# A helical minibinder for a PadR-family protein

The target is a PadR N-terminal domain-containing transcription regulator from Thermofilaceae: MHMYLTRFARNPLRVLVLTLLRNRPMSGIEIINQVELITGGLWRPSPGSVYPLLRELENEGLIEHTIVNGQKLYSLTDKGLVEVEECGLGIKPATIEDVIRVIEGYVDFLKDYVAQNKLNKEAKEKLMRIMKELENVASNS

The starting binder has 90 residues: PSKKKLSKEEIEELQKEMFDLFFQQLELHIEILEVEVEIEKAKSEGGDDEEIEELEEELEELMEELISIERELVRVMRILIDAVEAAQQQ

A model of the two together, with the target as the first chain:
């Protein structure tokens, strides 16, 4: 089964981190604080969500770090900059595992969001519709 | 692109738009997955070429929409990042 994703297709935290680092280098704590500020306080990602993501991005060669005053300061590599700038430029082959990983990232985002906020009626109805669609996918495959 | 001072209300509206785009992106990923499963099922069950072609056309339209949503999401994020950073600089 051949599946496709956009070149930038990612979960919300991954997109935010790469977009933040495009502006300037940041520490992990600074990234957490900036995500909270950008979202108006609605979403403060946990260190347990942020630091594994930073490790993953570094393993992929998209970011790198230096040590400044005993603290890791993360920045985009040339490859990372290209990744962010290629948003909207096309699609690439993907595995079903890649697509599931994207969906898992959205679930992590929703878990963090609900831990700090209540879903309004409209958002809850959208989420229930999404859950039904996922059930259909799992049942019909 | 010019750096604009945004009002508190304009920032809040962009934050709402960013979350709406997050949900739209999730919905599109699930719709795309559903169509891809339907294509594979049709191919394995000997579906006719016209049925498969219609599903592939639907997939292409969904992918174009996803590309557009991702482009808009990054654009909105960059505006918000610049606005927050400008406010921190005083």
């Amino acid at each position: 089964m051949h599946m496709y994703l956009t070149r930038f297709a990612r979960n919300p935290l991954r997109v935010l981190v790469l977009t933040l680092l495009r502006n300037r280098p940041m520490s992990g704590i600074e990234i957490i604080n900036q995500v909270e500020l950008i979202t108006g306080g609605l979403w403060r990602p946990s260190p347990g969500s942020v630091y594994p993501l930073l490790r993953e991005l570094e393993n992929e060669g998209l970011i790198e770090h230096t040590i400044v005053n005993g603290q890791k300061l993360y920045s985009l590599t040339d490859k990372g900059l290209v990744e962010v700038e290629e948003c909207g430029l096309g699609i690439k082959p993907a595995t079903i595992e890649d697509v599931i990983r994207v969906i898992e990232g959205y679930v992590d985002f929703l878990k963090d969001y609900v831990a700090q906020n209540k879903l309004n009626k409209e958002a809850k109805e959208k989420l229930m519709r999404i859950m039904k669609e996922l059930e259909n996918v799992a049942s019909n495959s | 692109p010019s750096k604009k001072k945004l009002s508190k209300e304009e920032i809040e509206e962009l934050q709402k738009e960013m979350f709406d785009l997050f949900f739209q992106q999730l919905e599109l990923h699930i719709e795309i997955l559903e169509v891809e499963v339907e294509i594979e099922k049709a191919k394995s069950e000997g579906g006719d070429d016209e049925e498969i072609e219609e599903l592939e056309e639907e997939l292409e339209e969904l992918m174009e929409e996803l590309i557009s949503i991702e482009r808009e999401l990054v654009r909105v994020m960059r505006i918000l990042i610049d606005a927050v950073e400008a406010a921190q600089q005083q």

The binder meets the target with two helices. Helix 1 runs past target Ile38, Phe109, Tyr106 and Ile130, while helix 2 passes from the region around Gly90 to Leu16, Thr19 and Arg24. All structures and outcomes here are computed predictions, untested by experiment.

Each mutant is compared with the parent, the best design so far, which stays in place unless a mutant beats it. Mutated residues are always the binder's, and the residues they touch are the target's. Every mutant combines several mutations, so explanations are inferences.

## The edges of the interface

Phe23 rests on Leu110, Glu31 has no steady partner, and Glu36 touches Met3 and hydrogen-bonds to Tyr4's backbone. Does binding go up, go down or stay flat with Phe23 to Arg, Glu31 to Tyr and Glu36 to Ala?

Prediction: Down. Ala36 touches Ile96, but Arg23 and Tyr31 find no steady partner. Trading a hydrophobic contact for an unpaired charge may be the cost.

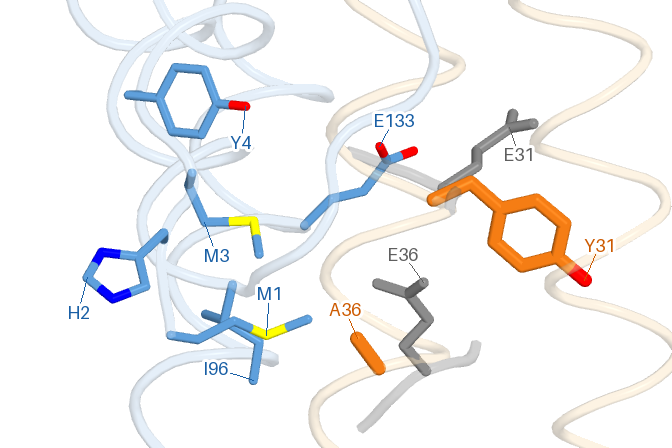
Glu36 to Ala and Glu31 to Tyr with target Met3, Tyr4, Ile96 and Glu133; old side chains are gray, new ones orange and target residues blue. Only one of the repeated predictions is pictured each time, with dashes for its possible hydrogen bonds; only those that persist from model to model count as bonds in the text.

Leu26 lies against Tyr106 and Ile130, Ile67 touches Thr6, Gly88 and Gly90, and Arg71 hydrogen-bonds to Gly88's backbone. Do Leu26 to Arg, Ile67 to Val and Arg71 to Pro strengthen binding?

Prediction: No, binding weakens sharply. The binder shifts, Arg26 loses its partners, Val67 meets Ile91 and Pro71 only grazes Gly88. Charge probably suits that hydrophobic patch poorly, and proline may distort helix 2.

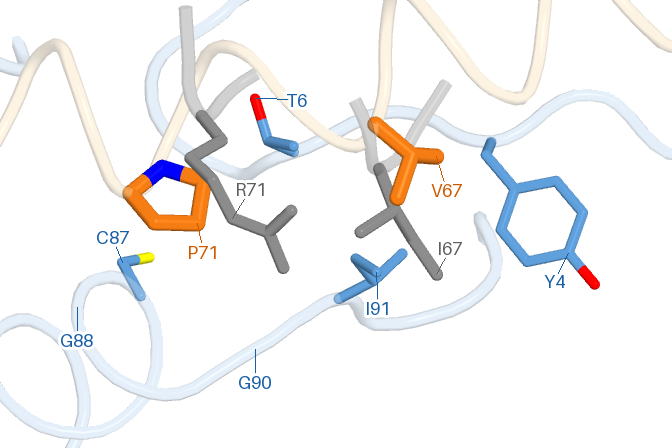
Ile67 to Val and Arg71 to Pro with target Thr6, Gly88, Gly90 and Ile91.

Glu40 touches Met1, Arg71 holds Gly88, and binder Val84 sits on Leu37 and Ile38. Do Glu40 to Tyr, Arg71 to Thr and Val84 to Trp compromise binding?

Prediction: Yes, severely. Tyr40 and Trp84 add bulk without new partners. Thr71 loses the hydrogen bond, probably because it is too short.

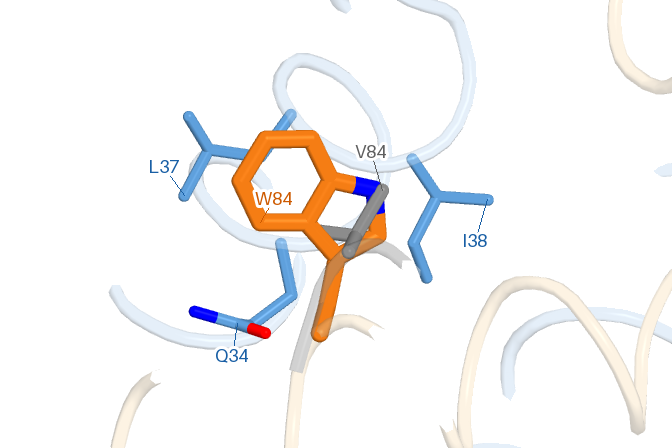
Binder Val84 to Trp with target Gln34, Leu37 and Ile38.

Gln25 hydrogen-bonds to Tyr106, Glu36 to Tyr4 and Asp82 to Asn23, while Glu85 forms a salt bridge with Arg24. Good or bad for binding: Gln25 to Arg, Glu36 to Pro, Asp82 to Leu and Glu85 to Lys?

Prediction: Very bad. Arg25 adds contacts with Phe8 and Ala9, but the polar links at 36, 82 and 85 disappear. Lys85 may be repelled by Arg24, and Pro36 may strain helix 1.

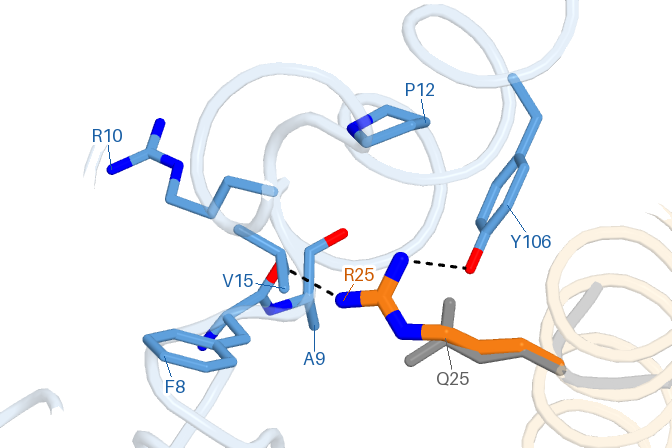
Gln25 to Arg with target Phe8, Ala9 and Tyr106.

His29 touches Val102, Ile67 lies on Thr6, Gly88 and Gly90, and Arg75 has no steady contact. True or false: His29 to Tyr, Ile67 to Ser and Arg75 to Glu change binding very little.

Prediction: False; binding deteriorates. Tyr29 also reaches Leu5, Val99, Ile103 and Tyr106, while Ser67 and Glu75 hold nothing. Contacts with the target's N-terminal stretch are lost, perhaps outweighing that gain.

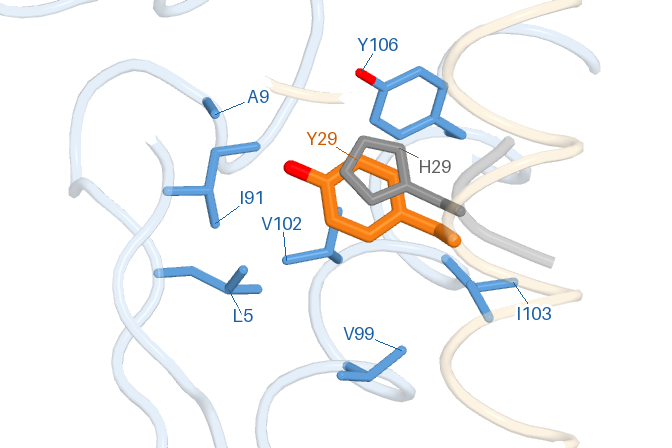
His29 to Tyr with target Leu5, Val99, Val102, Ile103 and Tyr106.

## The hydrophobic face

Phe22 touches Pro12 and Phe109, Glu36 touches Met3 and Tyr4, and Val74 touches Phe8 and Cys87. Do Phe22 to Trp, Glu36 to Met and Val74 to Phe improve binding, or are they a liability?

Prediction: They improve it, and this mutant becomes the parent. Trp22 adds Leu16 and Trp43, Met36 settles on Thr95, Ile96 and Val99, and Phe74 covers target Val84, Cys87 and Gly88. Together they probably bury more nonpolar surface.

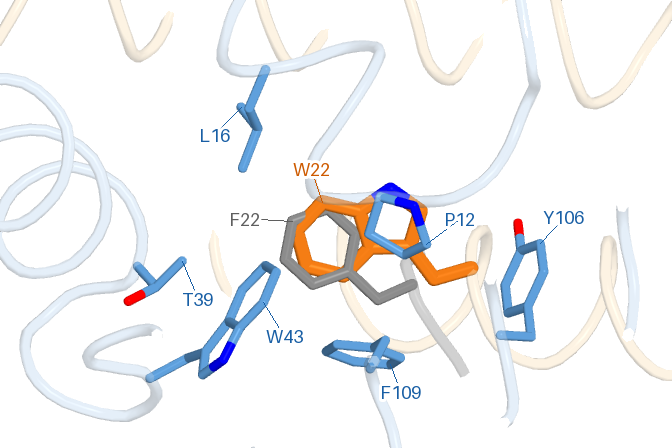
Phe22 to Trp with target Pro12, Leu16, Trp43 and Phe109.

Gln15 hydrogen-bonds to Ile38's backbone, Phe23 now touches Leu110, Lys126 and Ile130, and Glu70 pairs with Arg10 and Ile91's backbone. Is binding up, down or flat after Gln15 to Phe, Phe23 to Trp and Glu70 to Met?

Prediction: Down. Phe15 lies on Thr39 and Leu42, Trp23 trades Leu110 for Ala123, and Met70 only brushes Ala9. The new packing apparently fails to repay the lost contacts.

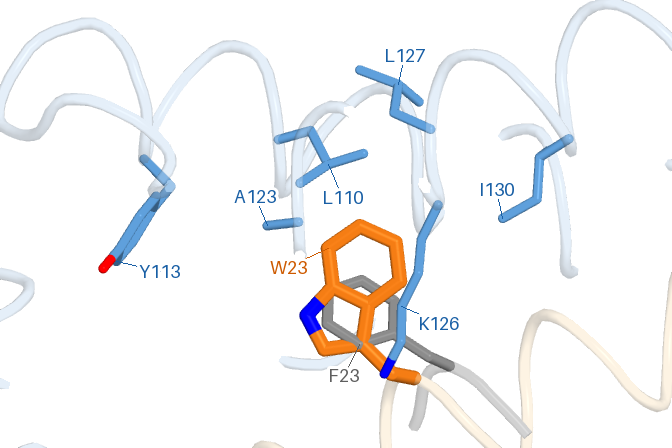
Phe23 to Trp with target Leu110, Ala123, Lys126 and Ile130.

Asp20 pairs with Lys126 and Glu85 with Arg24, Glu27 grazes Ile130 and Glu133, and Met36 spans Thr95, Ile96 and Val99. Do Asp20 to Lys, Glu27 to Arg, Met36 to Ile and Glu85 to Leu bring stronger binding?

Prediction: No, binding weakens. Leu85 finds Asn23, Met26 and Gln34, but both salt bridges vanish and Ile36 keeps only Ile96. Lost charge pairing and shorter reach are plausible causes.

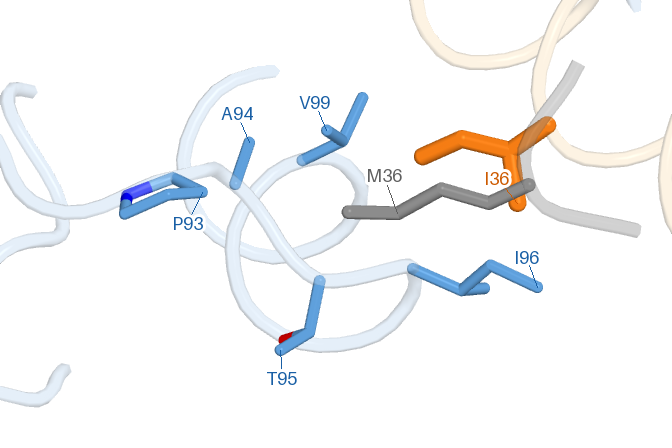
Met36 to Ile with target Thr95, Ile96 and Val99.

Phe19 contacts Thr39, Leu42 and Tyr113, and Leu26 contacts Ile103, Tyr106 and Ile130. Leu33 sits among Ile96, Val99, Ile100 and Val137, and Leu80 on Ile38. Do Phe19 to Thr, Leu26 to Lys, Leu33 to Ile and Leu80 to Tyr compromise binding?

Prediction: Yes, badly. No reliable bound structure emerges, so the new contacts are unknown. Polar side chains at 19 and 26 are likely suspects.

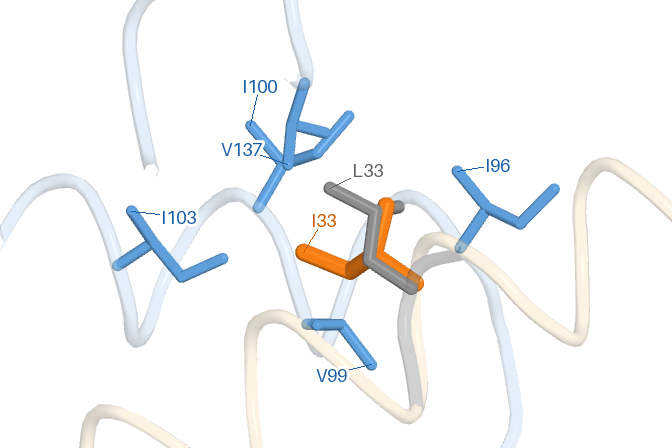
Leu33 to Ile, laid onto the parent's pose, with target Ile96, Val99, Ile100 and Val137.

His29 touches Val99 and Val102, Glu70 holds Arg10 and Ile91, and Arg71 hydrogen-bonds to Leu89's backbone. Good or bad for binding: His29 to Tyr, Glu70 to Ala and Arg71 to Lys?

Prediction: Neither. Tyr29 adds Ile103 and Tyr106, Ala70 gives up its polar links, and Lys71 stays against Leu89. Gains and losses may cancel, or those links may matter little.

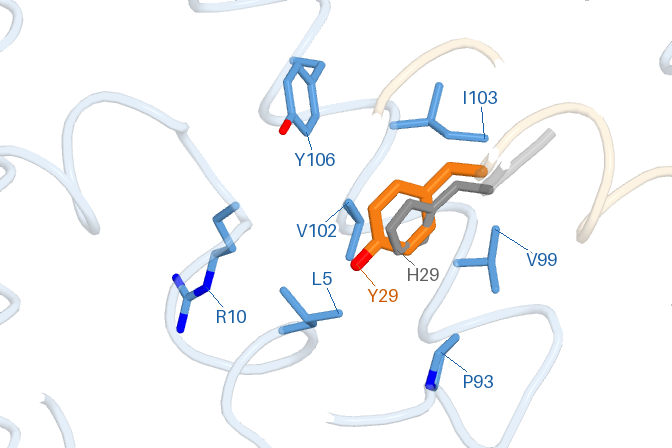
His29 to Tyr with target Val99, Val102, Ile103 and Tyr106.

Trp22 touches Pro12, Leu16, Trp43 and Phe109, His29 rests on Val99 and Val102, and Leu33 occupies the patch around Ile100. True or false: Trp22 to Val, His29 to Val and Leu33 to Arg leave binding nearly unchanged.

Prediction: False; binding deteriorates greatly. Val22 misses Leu16 and Trp43, Val29 trades Val99 for Ile103, and Arg33 loses Ile96 and Ile100. An underfilled pocket and a charge among nonpolar residues are the likely reasons.

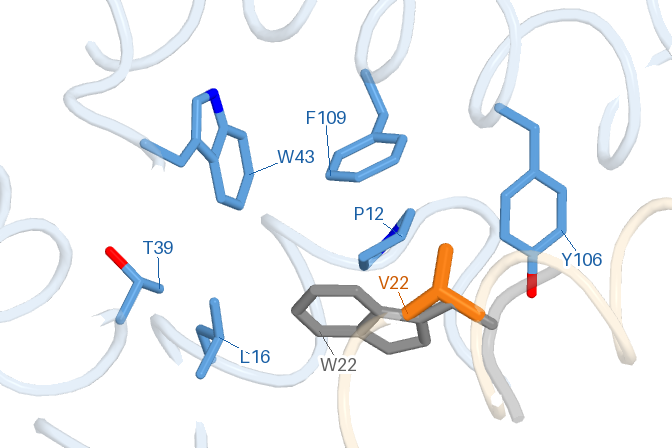
Trp22 to Val with target Pro12, Leu16, Trp43 and Phe109.

## The target's Gly90 loop and nearby helices

Ile30 touches Ile103 and Leu134, Met63 touches Lys92 and Pro93, and Ile67 lies along Gly90, Ile91 and Lys92. Are Ile30 to Val, Met63 to Tyr and Ile67 to Ser an improvement or a liability?

Prediction: Neither; they are neutral. Val30 keeps its partners and adds Glu133. Tyr63 hydrogen-bonds to Pro93's backbone, perhaps offsetting Ser67's faint contact with the loop.

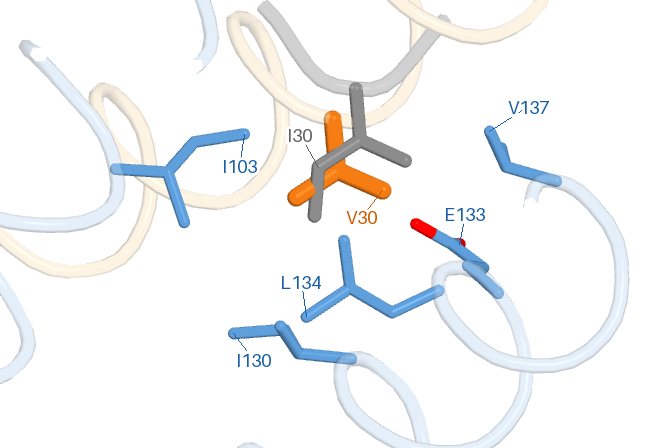
Ile30 to Val with target Ile103, Glu133 and Leu134.

Gln25 hydrogen-bonds to Tyr106, Ile67 lies along the loop, and Glu31 and Asp49 have no steady partners. Is binding up, down or flat with Gln25 to Glu, Glu31 to Gln, Asp49 to Glu and Ile67 to Ser?

Prediction: Up, making this the new parent. Glu25 keeps Tyr106, Gln31 and Glu49 stay free, and Ser67 hydrogen-bonds to Gly90's backbone. That bond, absent in the earlier Ser67 mutants, may contribute.

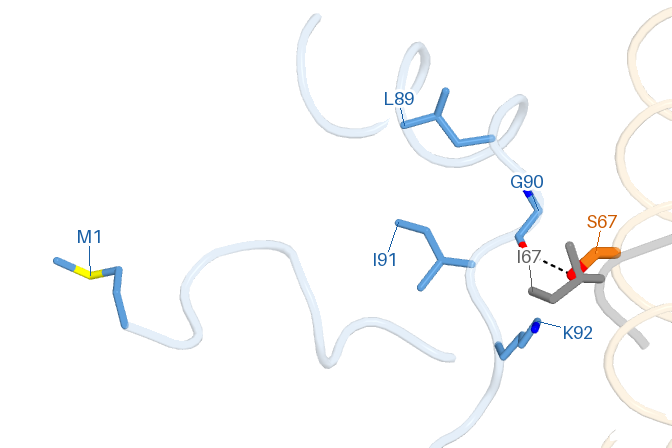
Ile67 to Ser with target Gly90, Ile91 and Lys92.

Phe19 touches Thr39, Leu42 and Tyr113, Glu27 is free, Glu60 pairs with Lys92, and Ile81 contacts Thr19, Leu20 and Ile38. Do Phe19 to His, Glu27 to Val, Glu60 to Arg and Ile81 to Leu strengthen binding?

Prediction: No, binding weakens greatly. Leu81 keeps all three partners, but His19 retains only Leu42 and Arg60 loses the salt bridge. Those two losses probably dominate.

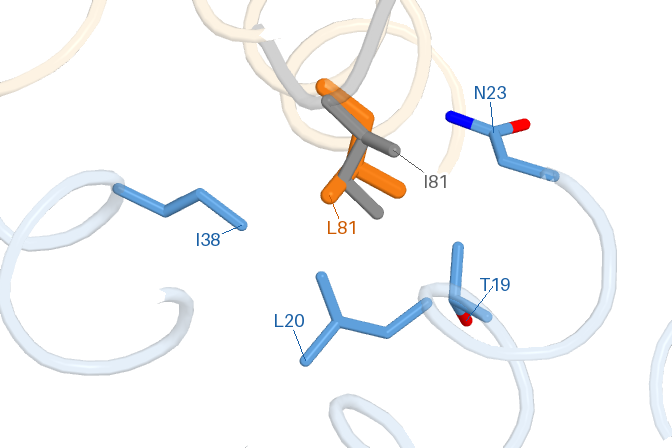
Ile81 to Leu with target Thr19, Leu20 and Ile38.

Glu25 hydrogen-bonds to Tyr106, Glu27 has no steady contact, and Phe74 covers Cys87 and Gly88. Do Glu25 to Gln, Glu27 to Lys and Phe74 to Leu compromise binding?

Prediction: Yes, heavily. Gln25 keeps its bond, Lys27 grazes Glu133 and Leu74 loses Gly88. A flat ring may fit better over glycine, but these modest changes do not explain so large a drop.

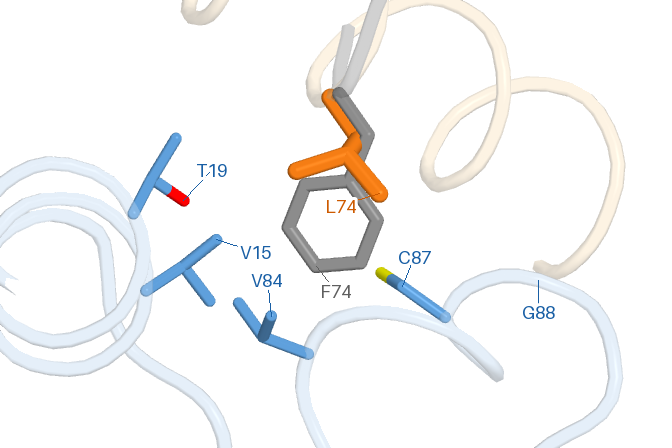
Phe74 to Leu with target Cys87 and Gly88.

## Helix 1 and the end of helix 2

Phe19 contacts Thr39, Leu42 and Tyr113, His29 contacts Val99, Val102 and Ile103, and Glu85 pairs with Arg24. Good or bad for binding: Phe19 to Tyr, His29 to Lys and Glu85 to Thr?

Prediction: Very bad. Tyr19 keeps only Tyr113, Lys29 leaves both valines and bonds to Arg10's backbone, and Thr85 trades its salt bridge for a hydrogen bond to Asn23. Neighboring binder residues also lose Thr39, suggesting that this end of helix 1 loosens.

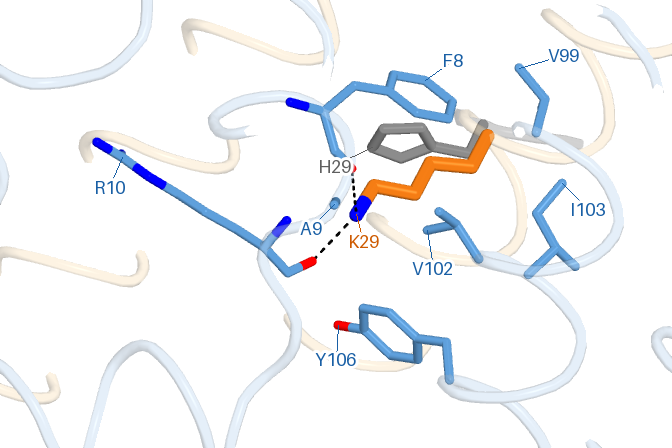
His29 to Lys with target Arg10, Val99, Val102 and Ile103.

Leu26 touches Ile103 and Tyr106, Glu27 is free, and Glu40 grazes Ile96. True or false: Leu26 to Trp, Glu27 to Arg and Glu40 to Asp change binding very little.

Prediction: False; binding deteriorates. Trp26 gains Leu110 and Ile130 but leaves Ile103, while Arg27 and Asp40 add nothing. Binder Phe19, Phe23 and His29 each lose a contact, so the large ring may displace its neighbors.

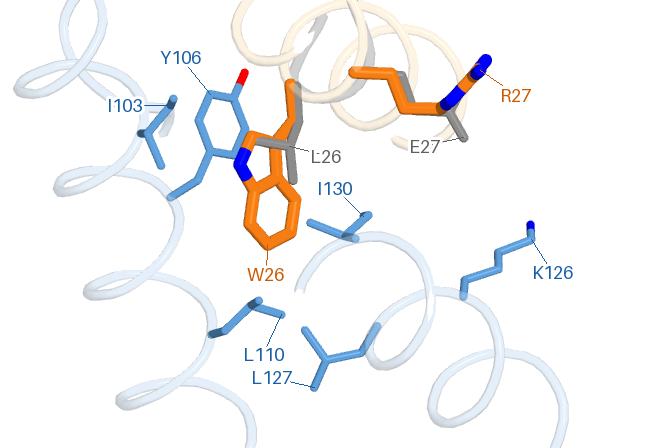
Leu26 to Trp and Glu27 to Arg with target Ile103, Tyr106, Leu110 and Ile130.

Ile30 touches Ile103 and Leu134, while Glu70 and Arg71 now only skim the region around Gly90. Do Ile30 to Val, Glu70 to Ala and Arg71 to Lys improve binding, or are they a liability?

Prediction: They improve it, and the mutant becomes the parent. Val30 adds Glu133, Ala70's backbone hydrogen-bonds to Arg10, and Lys71 rests on Leu89 and Gly90. Binder Glu25 also gains a salt bridge with Arg10. All three mutations appeared in neutral mutants, so their value probably depends on context, including Glu25.

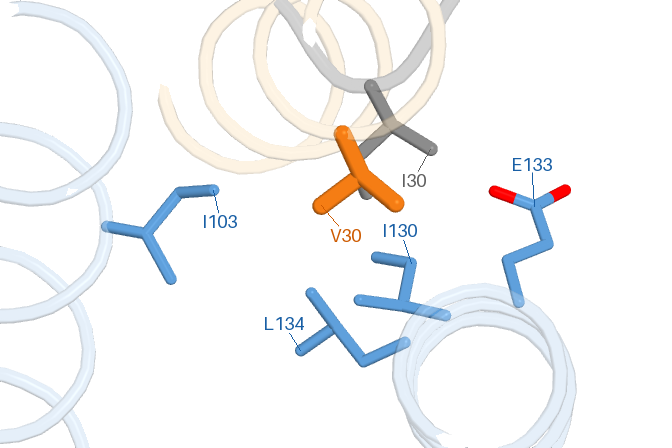
Ile30 to Val with target Ile103, Glu133 and Leu134.

Ile32 grazes Val99, Glu64 pairs with Lys92, Glu85 pairs with Arg24, and Gln88 hydrogen-bonds to Gln34. Is binding up, down or flat after Ile32 to Phe, Glu64 to Asp, Glu85 to Lys and Gln88 to Asn?

Prediction: Far down. Phe32 gains Pro93, but all three polar links break, as does binder Glu25's salt bridge. Asp64 and Asn88 are probably too short, and Lys85 has the same charge as Arg24.

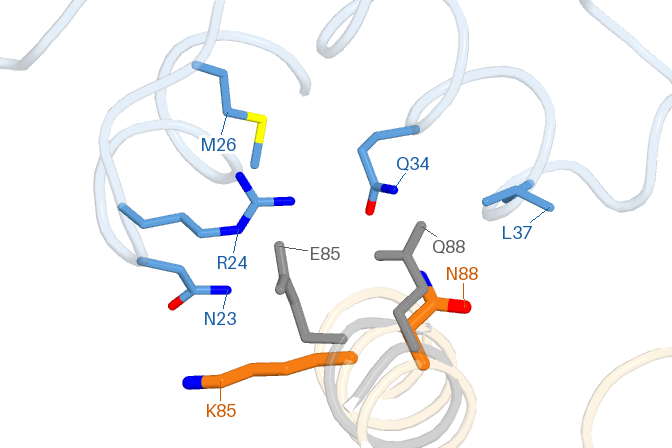
Gln88 to Asn and Glu85 to Lys with target Arg24 and Gln34.

## What the target asks of a binder

The best design is the parent that acquired Val30, Ala70 and Lys71, and it is predicted to bind far better than the start. It also carries Trp22, Met36 and Phe74, along with Glu25, Gln31, Glu49 and Ser67.

Its sequence is: PSKKKLSKEEIEELQKEMFDLWFQELELHVQILEVMVEIEKAKSEGGDEEEIEELEEELEELMEELSSIAKELFRVMRILIDAVEAAQQQ

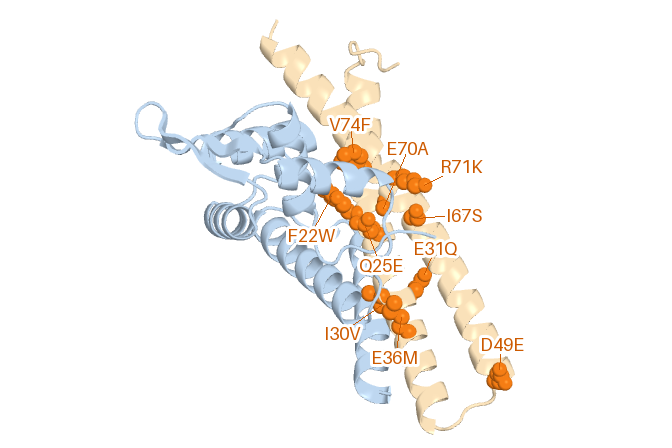
The final complex, with the target pale blue, the binder pale orange and side chains that differ from the start as orange spheres.

The predictions favor a largely hydrophobic stripe along helix 1. Binder Phe19 sits by Leu42 and Tyr113, and the large Trp22 reaches Leu16 and Trp43. Aliphatic side chains at 26, 30, 33 and 36 cover the target face from Ile96 to Val137, with a ring at 29 beside them. On helix 2, they favor Phe74 over Cys87 and Gly88, small residues at 67 and 70, and a long one at 71. Binder Met77, Leu80, Ile81 and Val84 supply further nonpolar contact.

Around this core, the favored design pairs binder Glu25, Glu64 and Glu85 with target Arg10, Lys92 and Arg24, and places hydrogen bonds from binder Gln15, Ser67, Asp82 and Gln88.

Every mutant that replaces binder Phe19, Leu26, Leu33 or Glu85 is predicted to bind worse, though none changes that residue alone. The predictions also favor avoiding charges in the hydrophobic stripe, prolines within the helices, and side chains too short to reach their polar partners.